# Antibody variants against peptidase inhibitor I78 from Brevundimonas

The surface this antibody Fv covered on peptidase inhibitor I78 from Brevundimonas centred on a loop rich in proline and valine, flanked by short helical stretches and a strand. The loop offered small hydrophobic side chains to pack against and backbone groups for hydrogen bonding, with charged residues around its edges.

Target sequence: MNPTADLCRAGEMQWLVGKPKTEIPVPVDVVSRRVTCTTCPVTEDYSPTRLNIFFNEQTSVVEQVRCG

Starting Fv: VH: QVQLVQSGAEVKKPGSSVKVSCKASGGTFSKHVYHWVRQAPGQGLEWMGEILPVLDLIDYNQRFKGRVTITADESTSTAYMELSSLRSEDTAVYYCARLPNTAASALNTIWGQGTLVTVSS VL: DIVMTQTPLSLSVTPGQPASISCRSSQSLLHDDGNTYLHWYLQKPGQSPQLLIYEVSNRASGVPDRFSGSGSGTDFTLKISRVEAEDVGVYYCMQVSNKTLTFGQGTKLEIK

Folding the sequences together gives this model.
């Protein structure tokens, strides 16, 4: 049994889902954050400590917050 | 409407410390990044650091490492910046601000009124 | 550490004439997400700074269309197509990347 690790603390940021992208807080450590649209290209690497925030390009609404 | 209201001006001696407060109105305090920026008289803007209270995530400009401490108190919706070992070169207006880091945050840009800290013997 | 260099440091412009301010970074500001977090502020005399342009080229709310921003990588430009008296103040570029937030030195714009 392996409990889910939330190394980027995405659980504490789920309140963003359904909000306009203008409400996303982004500290200066942009390497640990990625804010992009759901269909936009992203790098193929995985980083368990990087917070990803995906917004719908058409509506500008946040759809997903996850580590990667 | 959201405002950032800072504590009043201070006069300090070299070697002492100052702690400037920044109270946010309007709720959702913990969900925004608060930056500290200073401006010496007649000079440009200098970033000191930031805090995101919901994550207790704090970043400092390495130039101030060891002298600056940034904290937040969610119960009072107040961010703090403390600068220690003050010198005359630290005389400046100190601002708290919510600054855009991305296009997504541009609409939430607010600056406090500034706090003059004068360091003189 | 990323160094932001503005040129010129001072401008004196006849009203109605264009102005151009350059901002250069010591490293590329292109982030892995495809965004460039380069912003411009105007600090009018006696005021706190106010956002003018965000992410290179987007005007903040209420900013007249005579202001425009452009650039990529390490070279960025703010242009004012026709300078007006209310445009006086100090213009700063600002970058966010790699755990740092850095302002340029500022460009003072005056009316002659």
């Amino acid at each position: 049994m392996n409990p889910t690790a939330d190394l980027c603390r995405a659980g504490e940021m789920q309140w963003l889902v359904g909000k306009p992208k203008t409400e996303i807080p982004v500290p200066v450590d942009v390497v640990s954050r990625r804010v992009t649209c759901t269909t936009c290209p992203v790098t193929e690497d995985y980083s368990p400590t990087r917070l990803n925030i995906f917004f719908n390009e058409q509506t500008s609404v946040v759809e997903q917050v996850r580590c990667g | 409407q959201v405002q950032l209201v800072q504590s009043g001006a201070e006069v300090k001696k070299p070697g002492s410390s100052v702690k400037v407060s920044c109270k946010a109105s309007g709720g959702t305090f913990s969900k925004h990044v608060y930056h500290w920026v200073r401006q010496a008289p007649g000079q440009g803007l200098e970033w000191m650091g930031e805090i995101l209270p919901v994550l207790d995530l704090i970043d400092y400009n390495q130039r101030f490492k060891g002298r600056v401490t940034i904290t937040a108190d969610e119960s009072t919706s107040t961010a703090y910046m403390e600068l220690s070992s003050l010198r005359s070169e630290d005389t400046a207006v100190y601002y708290c601000a919510r600054l855009p880091n991305t296009a997504a945050s541009a609409l939430n840009t607010i600056w406090g009124q500034g706090t003059l800290v004068t360091v003189s013997s | 550490d990323i160094v932001m260099t503005q040129t010129p440091l001072s401008l004196s412009v006849t009203p109605g004439q264009p102005a151009s301010i350059s901002c250069r970074s010591s490293q590329s500001l292109l982030h892995d997400d495809g965004n460039t977090y380069l912003h411009w502020y105007l600090q009018k005399p006696g005021q706190s700074p106010q956002l003018l342009i965000y992410e290179v080229s987007n005007r903040a709310s209420g900013v007249p269309d005579r202001f425009s921003g452009s650039g990529s990588g390490t070279d960025f430009t703010l242009k004012i197509s026709r300078v007006e008296a209310e445009d006086v103040g100090v213009y700063y570029c600002m970058q966010v990347s790699n755990k740092t937030l850095t302002f340029g030195q500022g460009t003072k714009l005056e009316i002659k």

Every structure and outcome here reflects how a computational model saw the interface, and none was measured at the bench. HC and LC mark the antibody's heavy and light chains, and numbering runs sequentially along each chain rather than following an antibody scheme. Each mutant was built on, and compared with, the best design so far, called the template.

## HC E50A

Predicted binding was sharply reduced by HC E50A. In the starting design, this CDR-H2 glutamate lay against target P27 and V28 and hydrogen-bonded to the V28 backbone. An alanine side chain cannot make that bond and fills less space, which may explain the loss, although the mutant could not be placed reliably on the target.

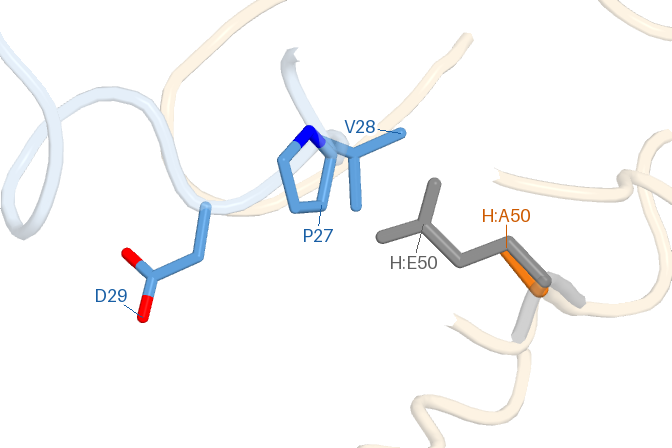
HC E50A overlaid on the template's pose, with the old side chain gray, the new one orange and target P27, V28 and D29 blue. Only one of the repeated predictions is pictured each time, with dashes for its possible hydrogen bonds; the text counts only contacts that most of the models share.

## HC E50R

Arginine at the same position, HC E50R, also ranked far lower, again without a trustworthy pose. Since both a small neutral residue and a long cationic one fared badly, the site probably depended on glutamate's particular reach and its ability to accept a backbone hydrogen bond.

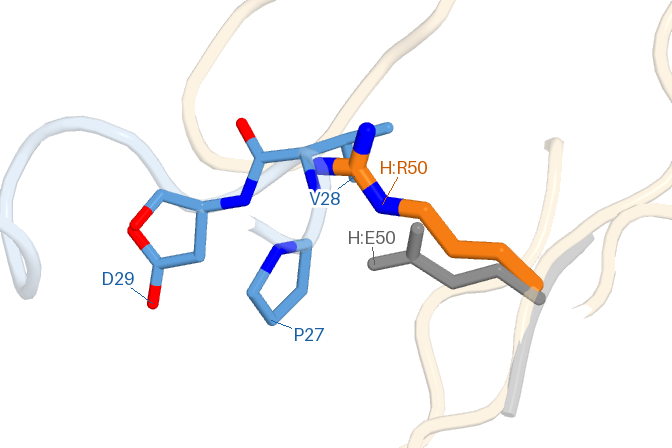
HC E50R overlaid on the template's pose, beside target P27, V28 and D29.

## HC K31R

Computed binding went up with HC K31R, and this mutant became the template. Both lysine and arginine at this CDR-H1 position rested on W15, in a target helix. The flat guanidinium group may have suited the indole ring better. The gain came even though the arginine sat near the like charge of target K19, HC A104 left target K21, and LC K99 lost its salt bridge to target D29.

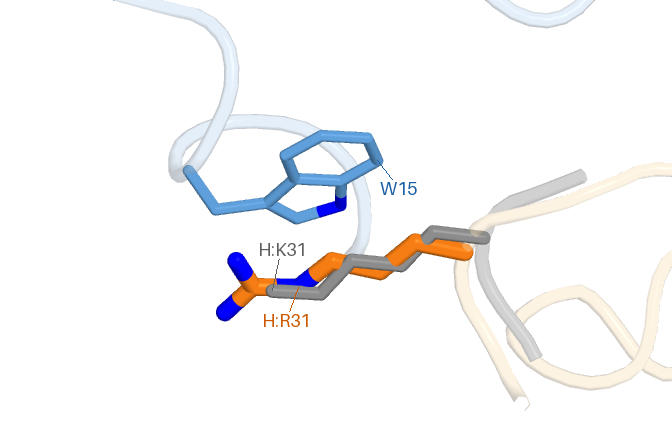
HC K31R next to target W15.

## HC R31Y

The HC R31Y mutant ranked lower. Tyrosine still lay against target W15 and removed the charge pairing with target K19, so the contacts alone did not explain the drop. One possibility is that arginine's cation–π attraction to the tryptophan was worth more than contact between two rings.

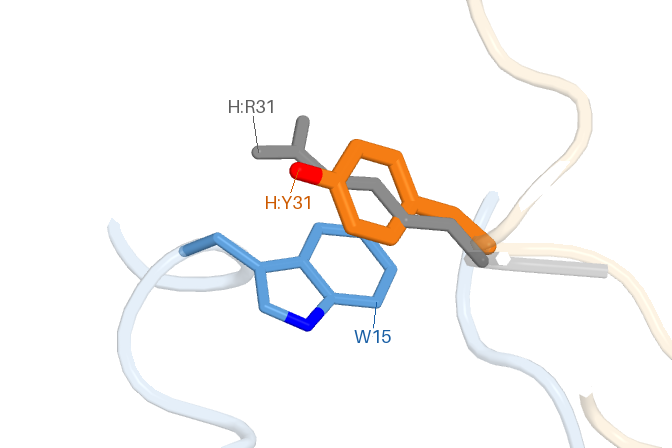
HC R31Y next to target W15.

## HC N108S

With HC N108S, predicted binding was essentially unchanged, and the template stayed. The CDR-H3 asparagine had hydrogen-bonded to the backbone of target T22, whereas the shorter serine found no lasting partner. LC L101 also came off target V28. Both contacts appeared dispensable, perhaps because an exposed hydrogen bond gains little over one to water and V28 had other neighbours.

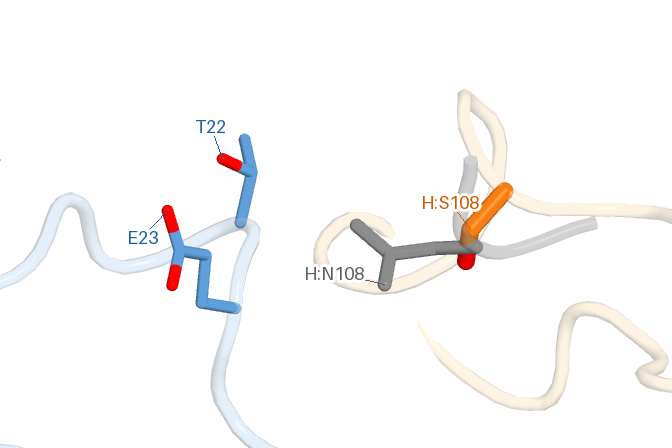
HC N108S with target T22 and E23.

## HC D56T/LC Y37A

The double swap HC D56T/LC Y37A ranked about level with the template and was not kept. In CDR-H2, threonine only grazed target R9, as aspartate had. In CDR-L1, alanine gave up the tyrosine's contact with target V30, and LC H31 lost both its packing and its backbone hydrogen bond there. This suggested that V30 contributed little, though the two swaps could have offset each other.

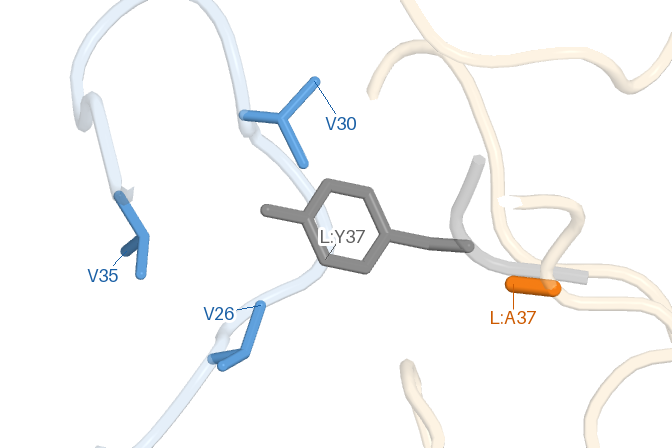
LC Y37A with target V26, V30 and V35.

## LC V96L

LC V96L left computed binding about where it was. Leucine sat against target V28, just as the CDR-L3 valine had. Elsewhere, LC L101 lost V28, while HC N101 gained contact with target I24 and a hydrogen bond to the T22 backbone. The site seemed to tolerate a larger aliphatic group without rewarding it, and valine stayed.

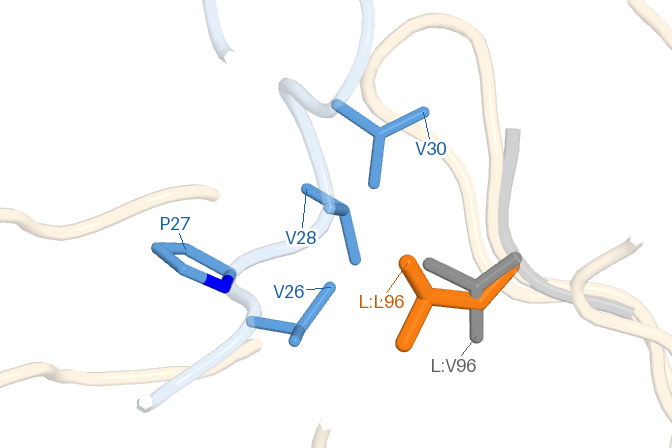
LC V96L among target V26, P27, V28 and V30.

## HC D56Q

Computed binding went down with HC D56Q. Either side chain only brushed target R9. HC V54 picked up target M13, and LC H31 lost its hydrogen bond to the target V30 backbone. These changes offered no clear explanation, since the earlier double swap had removed both the same negative charge and the same bond at no net cost.

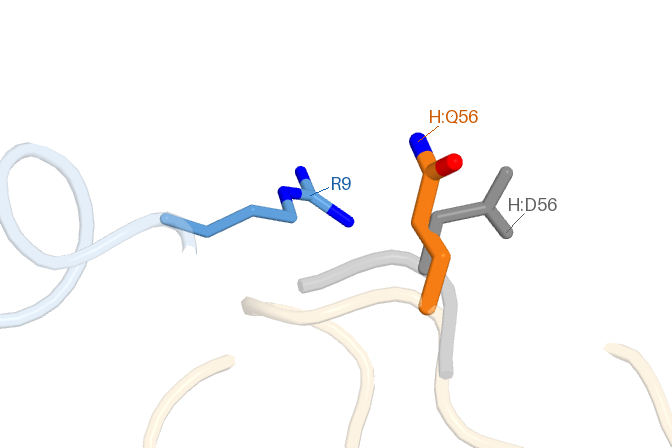
HC D56Q near target R9.

## HC L55Y/LC T100I

Together, HC L55Y/LC T100I greatly reduced predicted binding, and no dependable pose emerged. The CDR-H2 leucine had nestled against target R9, E12 and M13, with its backbone hydrogen-bonded to R9. The CDR-L3 threonine had hardly reached target V28. Crowding by the bulkier tyrosine seemed the likelier cause, but neither swap was tested alone.

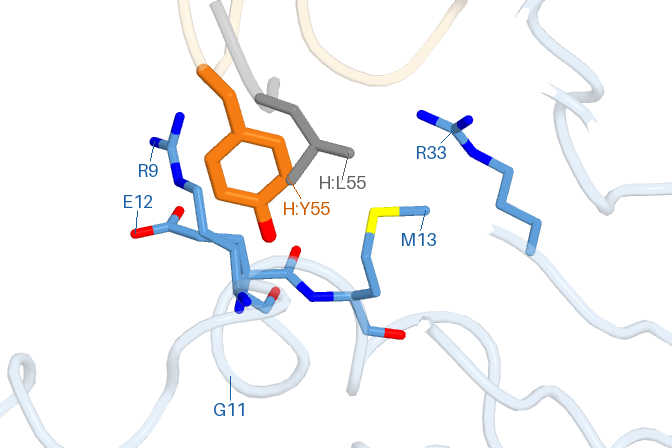
HC L55Y overlaid on the template's pose, near target R9, E12, M13 and R33.

## HC N101I

The ranking barely moved for HC N101I, which was not carried forward. In this template the CDR-H3 asparagine simply leaned on target V26, and isoleucine did the same. Two hydrogen bonds to the target backbone disappeared, from LC H31 to V30 and from LC K99 to V28. Those losses may have cancelled any benefit of a more hydrophobic contact.

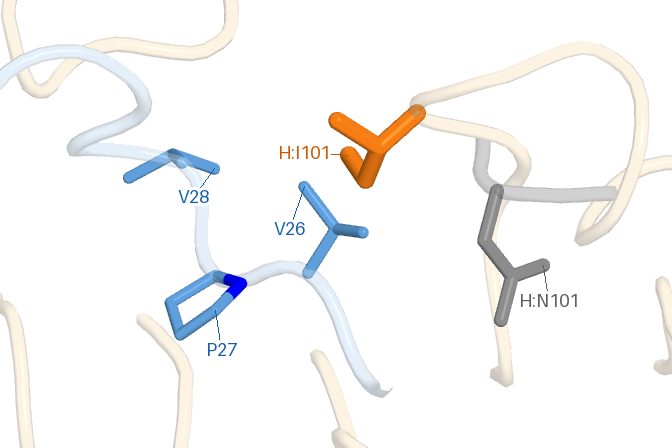
HC N101I by target V26, P27 and V28, with the template overlaid on the mutant's pose.

## HC L57E

Predicted binding was improved by HC L57E, which joined HC K31R in the template. The CDR-H2 leucine had touched only target P27. Glutamate kept that contact and added a salt bridge to target R33. The new ion pair apparently outweighed both the nearby negative charge of target D29 and the loss of the LC H31 hydrogen bond to target V30.

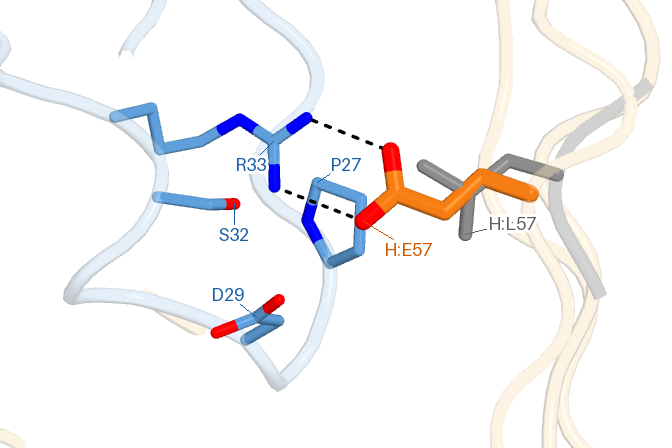
HC L57E with target P27, D29, S32 and R33.

## HC V33L

HC V33L ranked below the new template. The CDR-H1 valine had sat against target P25 and P27. Leucine touched both and added V26, and HC E57 was no longer close to target D29. Nothing in these contacts explained the decline, although a compact, β-branched residue may simply have fitted the two prolines better.

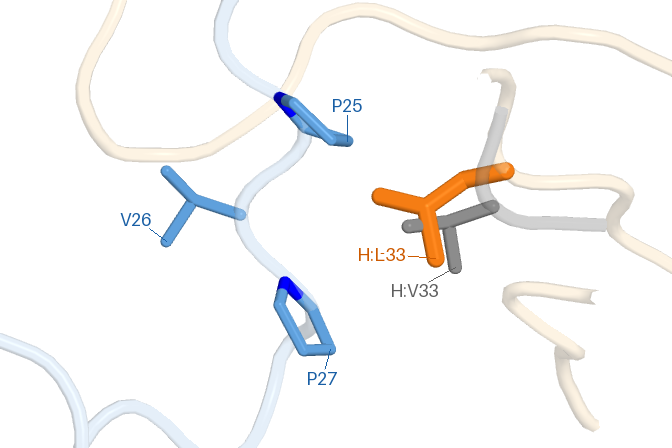
HC V33L against target P25, V26 and P27.

## HC L99P/T102F

Computed binding went up by a large margin with HC L99P/T102F, and both CDR-H3 swaps entered the template. Threonine had touched only target V26. Phenylalanine instead settled against target K21, I24, V35 and F55, and its backbone hydrogen-bonded to that of I24. HC N101 traded a bond to the target V26 backbone for one to T22 and also contacted I24. HC A103 reached target K21, while LC L101 lost target V28.

An aromatic ring on a largely hydrophobic patch was a plausible source of the gain. Neither leucine nor proline at HC 99 made a persistent target contact, but proline could have helped shape the loop, so the credit belonged to the pair.

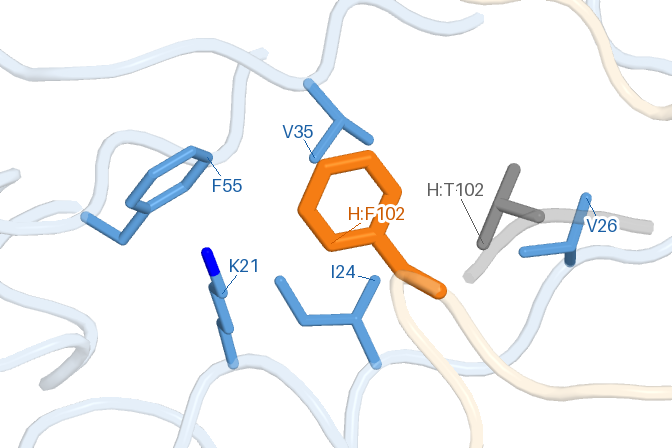
HC T102F with target K21, I24, V26, V35 and F55.

## HC N101L/F102T

The HC N101L/F102T mutant ranked far lower. Leucine held no stable contact where asparagine had engaged target T22 and I24, and threonine merely skimmed target V26, abandoning the phenylalanine's patch and backbone bond. HC A103 lost target K21, and LC D33 lost target R34 and V35. New contacts from HC L52 to target P27 and LC L101 to target V28 evidently did not compensate, nor did keeping HC P99.

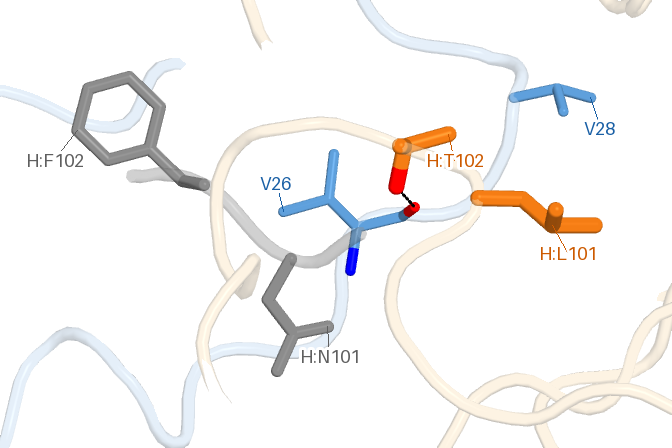
HC N101L/F102T near target V26 and V28, with the template overlaid on the mutant's pose.

## HC N101F/F102T

Predicted binding was reduced with HC N101F/F102T. Placed one position earlier, the ring scarcely met target V26, while threonine rested on that same valine. HC L52 gained target P27, but HC A103 left target K21, and LC D33 and LC N35 lost their hydrogen bonds to the target V35 backbone. A ring at HC 101 apparently could not stand in for one at HC 102, though removing the asparagine may also have mattered.

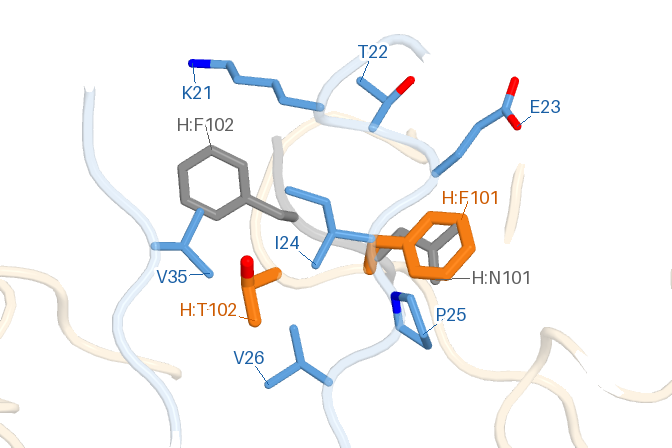
HC N101F/F102T alongside target K21 through V26 and V35.

## HC E57Y

Computed binding fell steeply with HC E57Y. Tyrosine lay against target P27 but could not form the salt bridge to R33. HC L55 also lost target E12, HC D59 lost target V28 and LC D33 lost target R34, while HC N101 gained target E23 and LC L101 regained V28. Glutamate had now outranked both leucine and tyrosine, suggesting that charge pairing mattered more here than hydrophobic bulk.

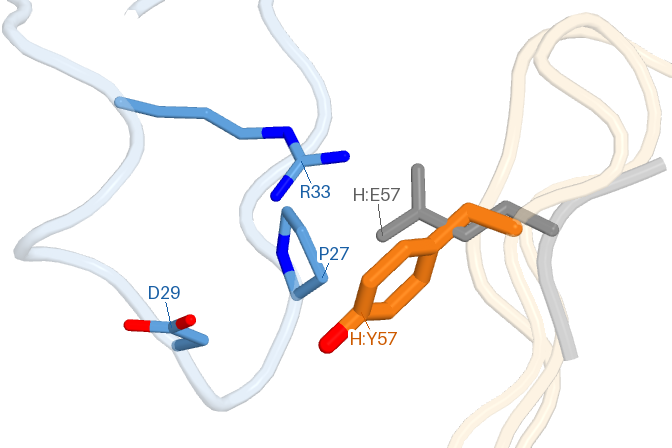
HC E57Y with target P27, D29 and R33.

## The resulting design

The best design carried HC K31R/L57E/L99P/T102F with an unaltered LC. It ranked far above the start, and its interface was predicted with confidence.

Final Fv: VH: QVQLVQSGAEVKKPGSSVKVSCKASGGTFSRHVYHWVRQAPGQGLEWMGEILPVLDEIDYNQRFKGRVTITADESTSTAYMELSSLRSEDTAVYYCARPPNFAASALNTIWGQGTLVTVSS VL: DIVMTQTPLSLSVTPGQPASISCRSSQSLLHDDGNTYLHWYLQKPGQSPQLLIYEVSNRASGVPDRFSGSGSGTDFTLKISRVEAEDVGVYYCMQVSNKTLTFGQGTKLEIK

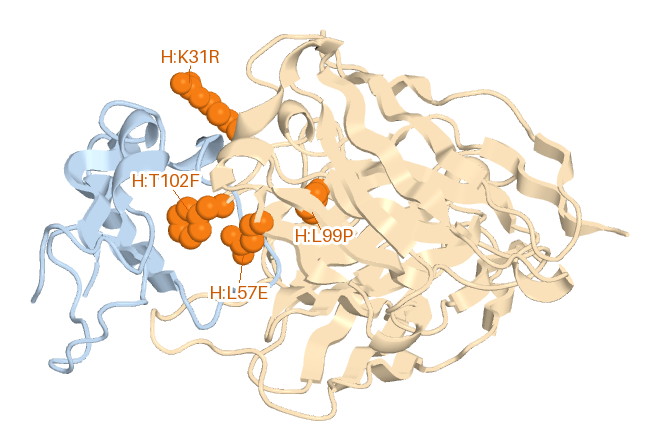
The whole final complex, with the target pale blue, the antibody pale orange and the side chains of HC K31R/L57E/L99P/T102F as orange spheres.

## What this target wants from a binder

The predictions favored a close fit around the target's P25–V28 loop, with glutamate at HC 50 to bond to the V28 backbone and a compact valine at HC 33. Around that core, they preferred arginine at HC 31 against target W15 and glutamate at HC 57 facing target R33. In CDR-H3 they favored phenylalanine at HC 102 on the target's I24, V35 and F55 patch, in combination with HC P99 and HC N101.

HC 108 and LC 96 each tolerated a conservative swap. The predictions argued against alanine or arginine at HC 50, tyrosine at HC 31 or HC 57, leucine at HC 33, glutamine at HC 56 and shifting the CDR-H3 ring to HC 101. Keeping leucine at HC 55 also looked prudent, although that evidence came only from a double swap.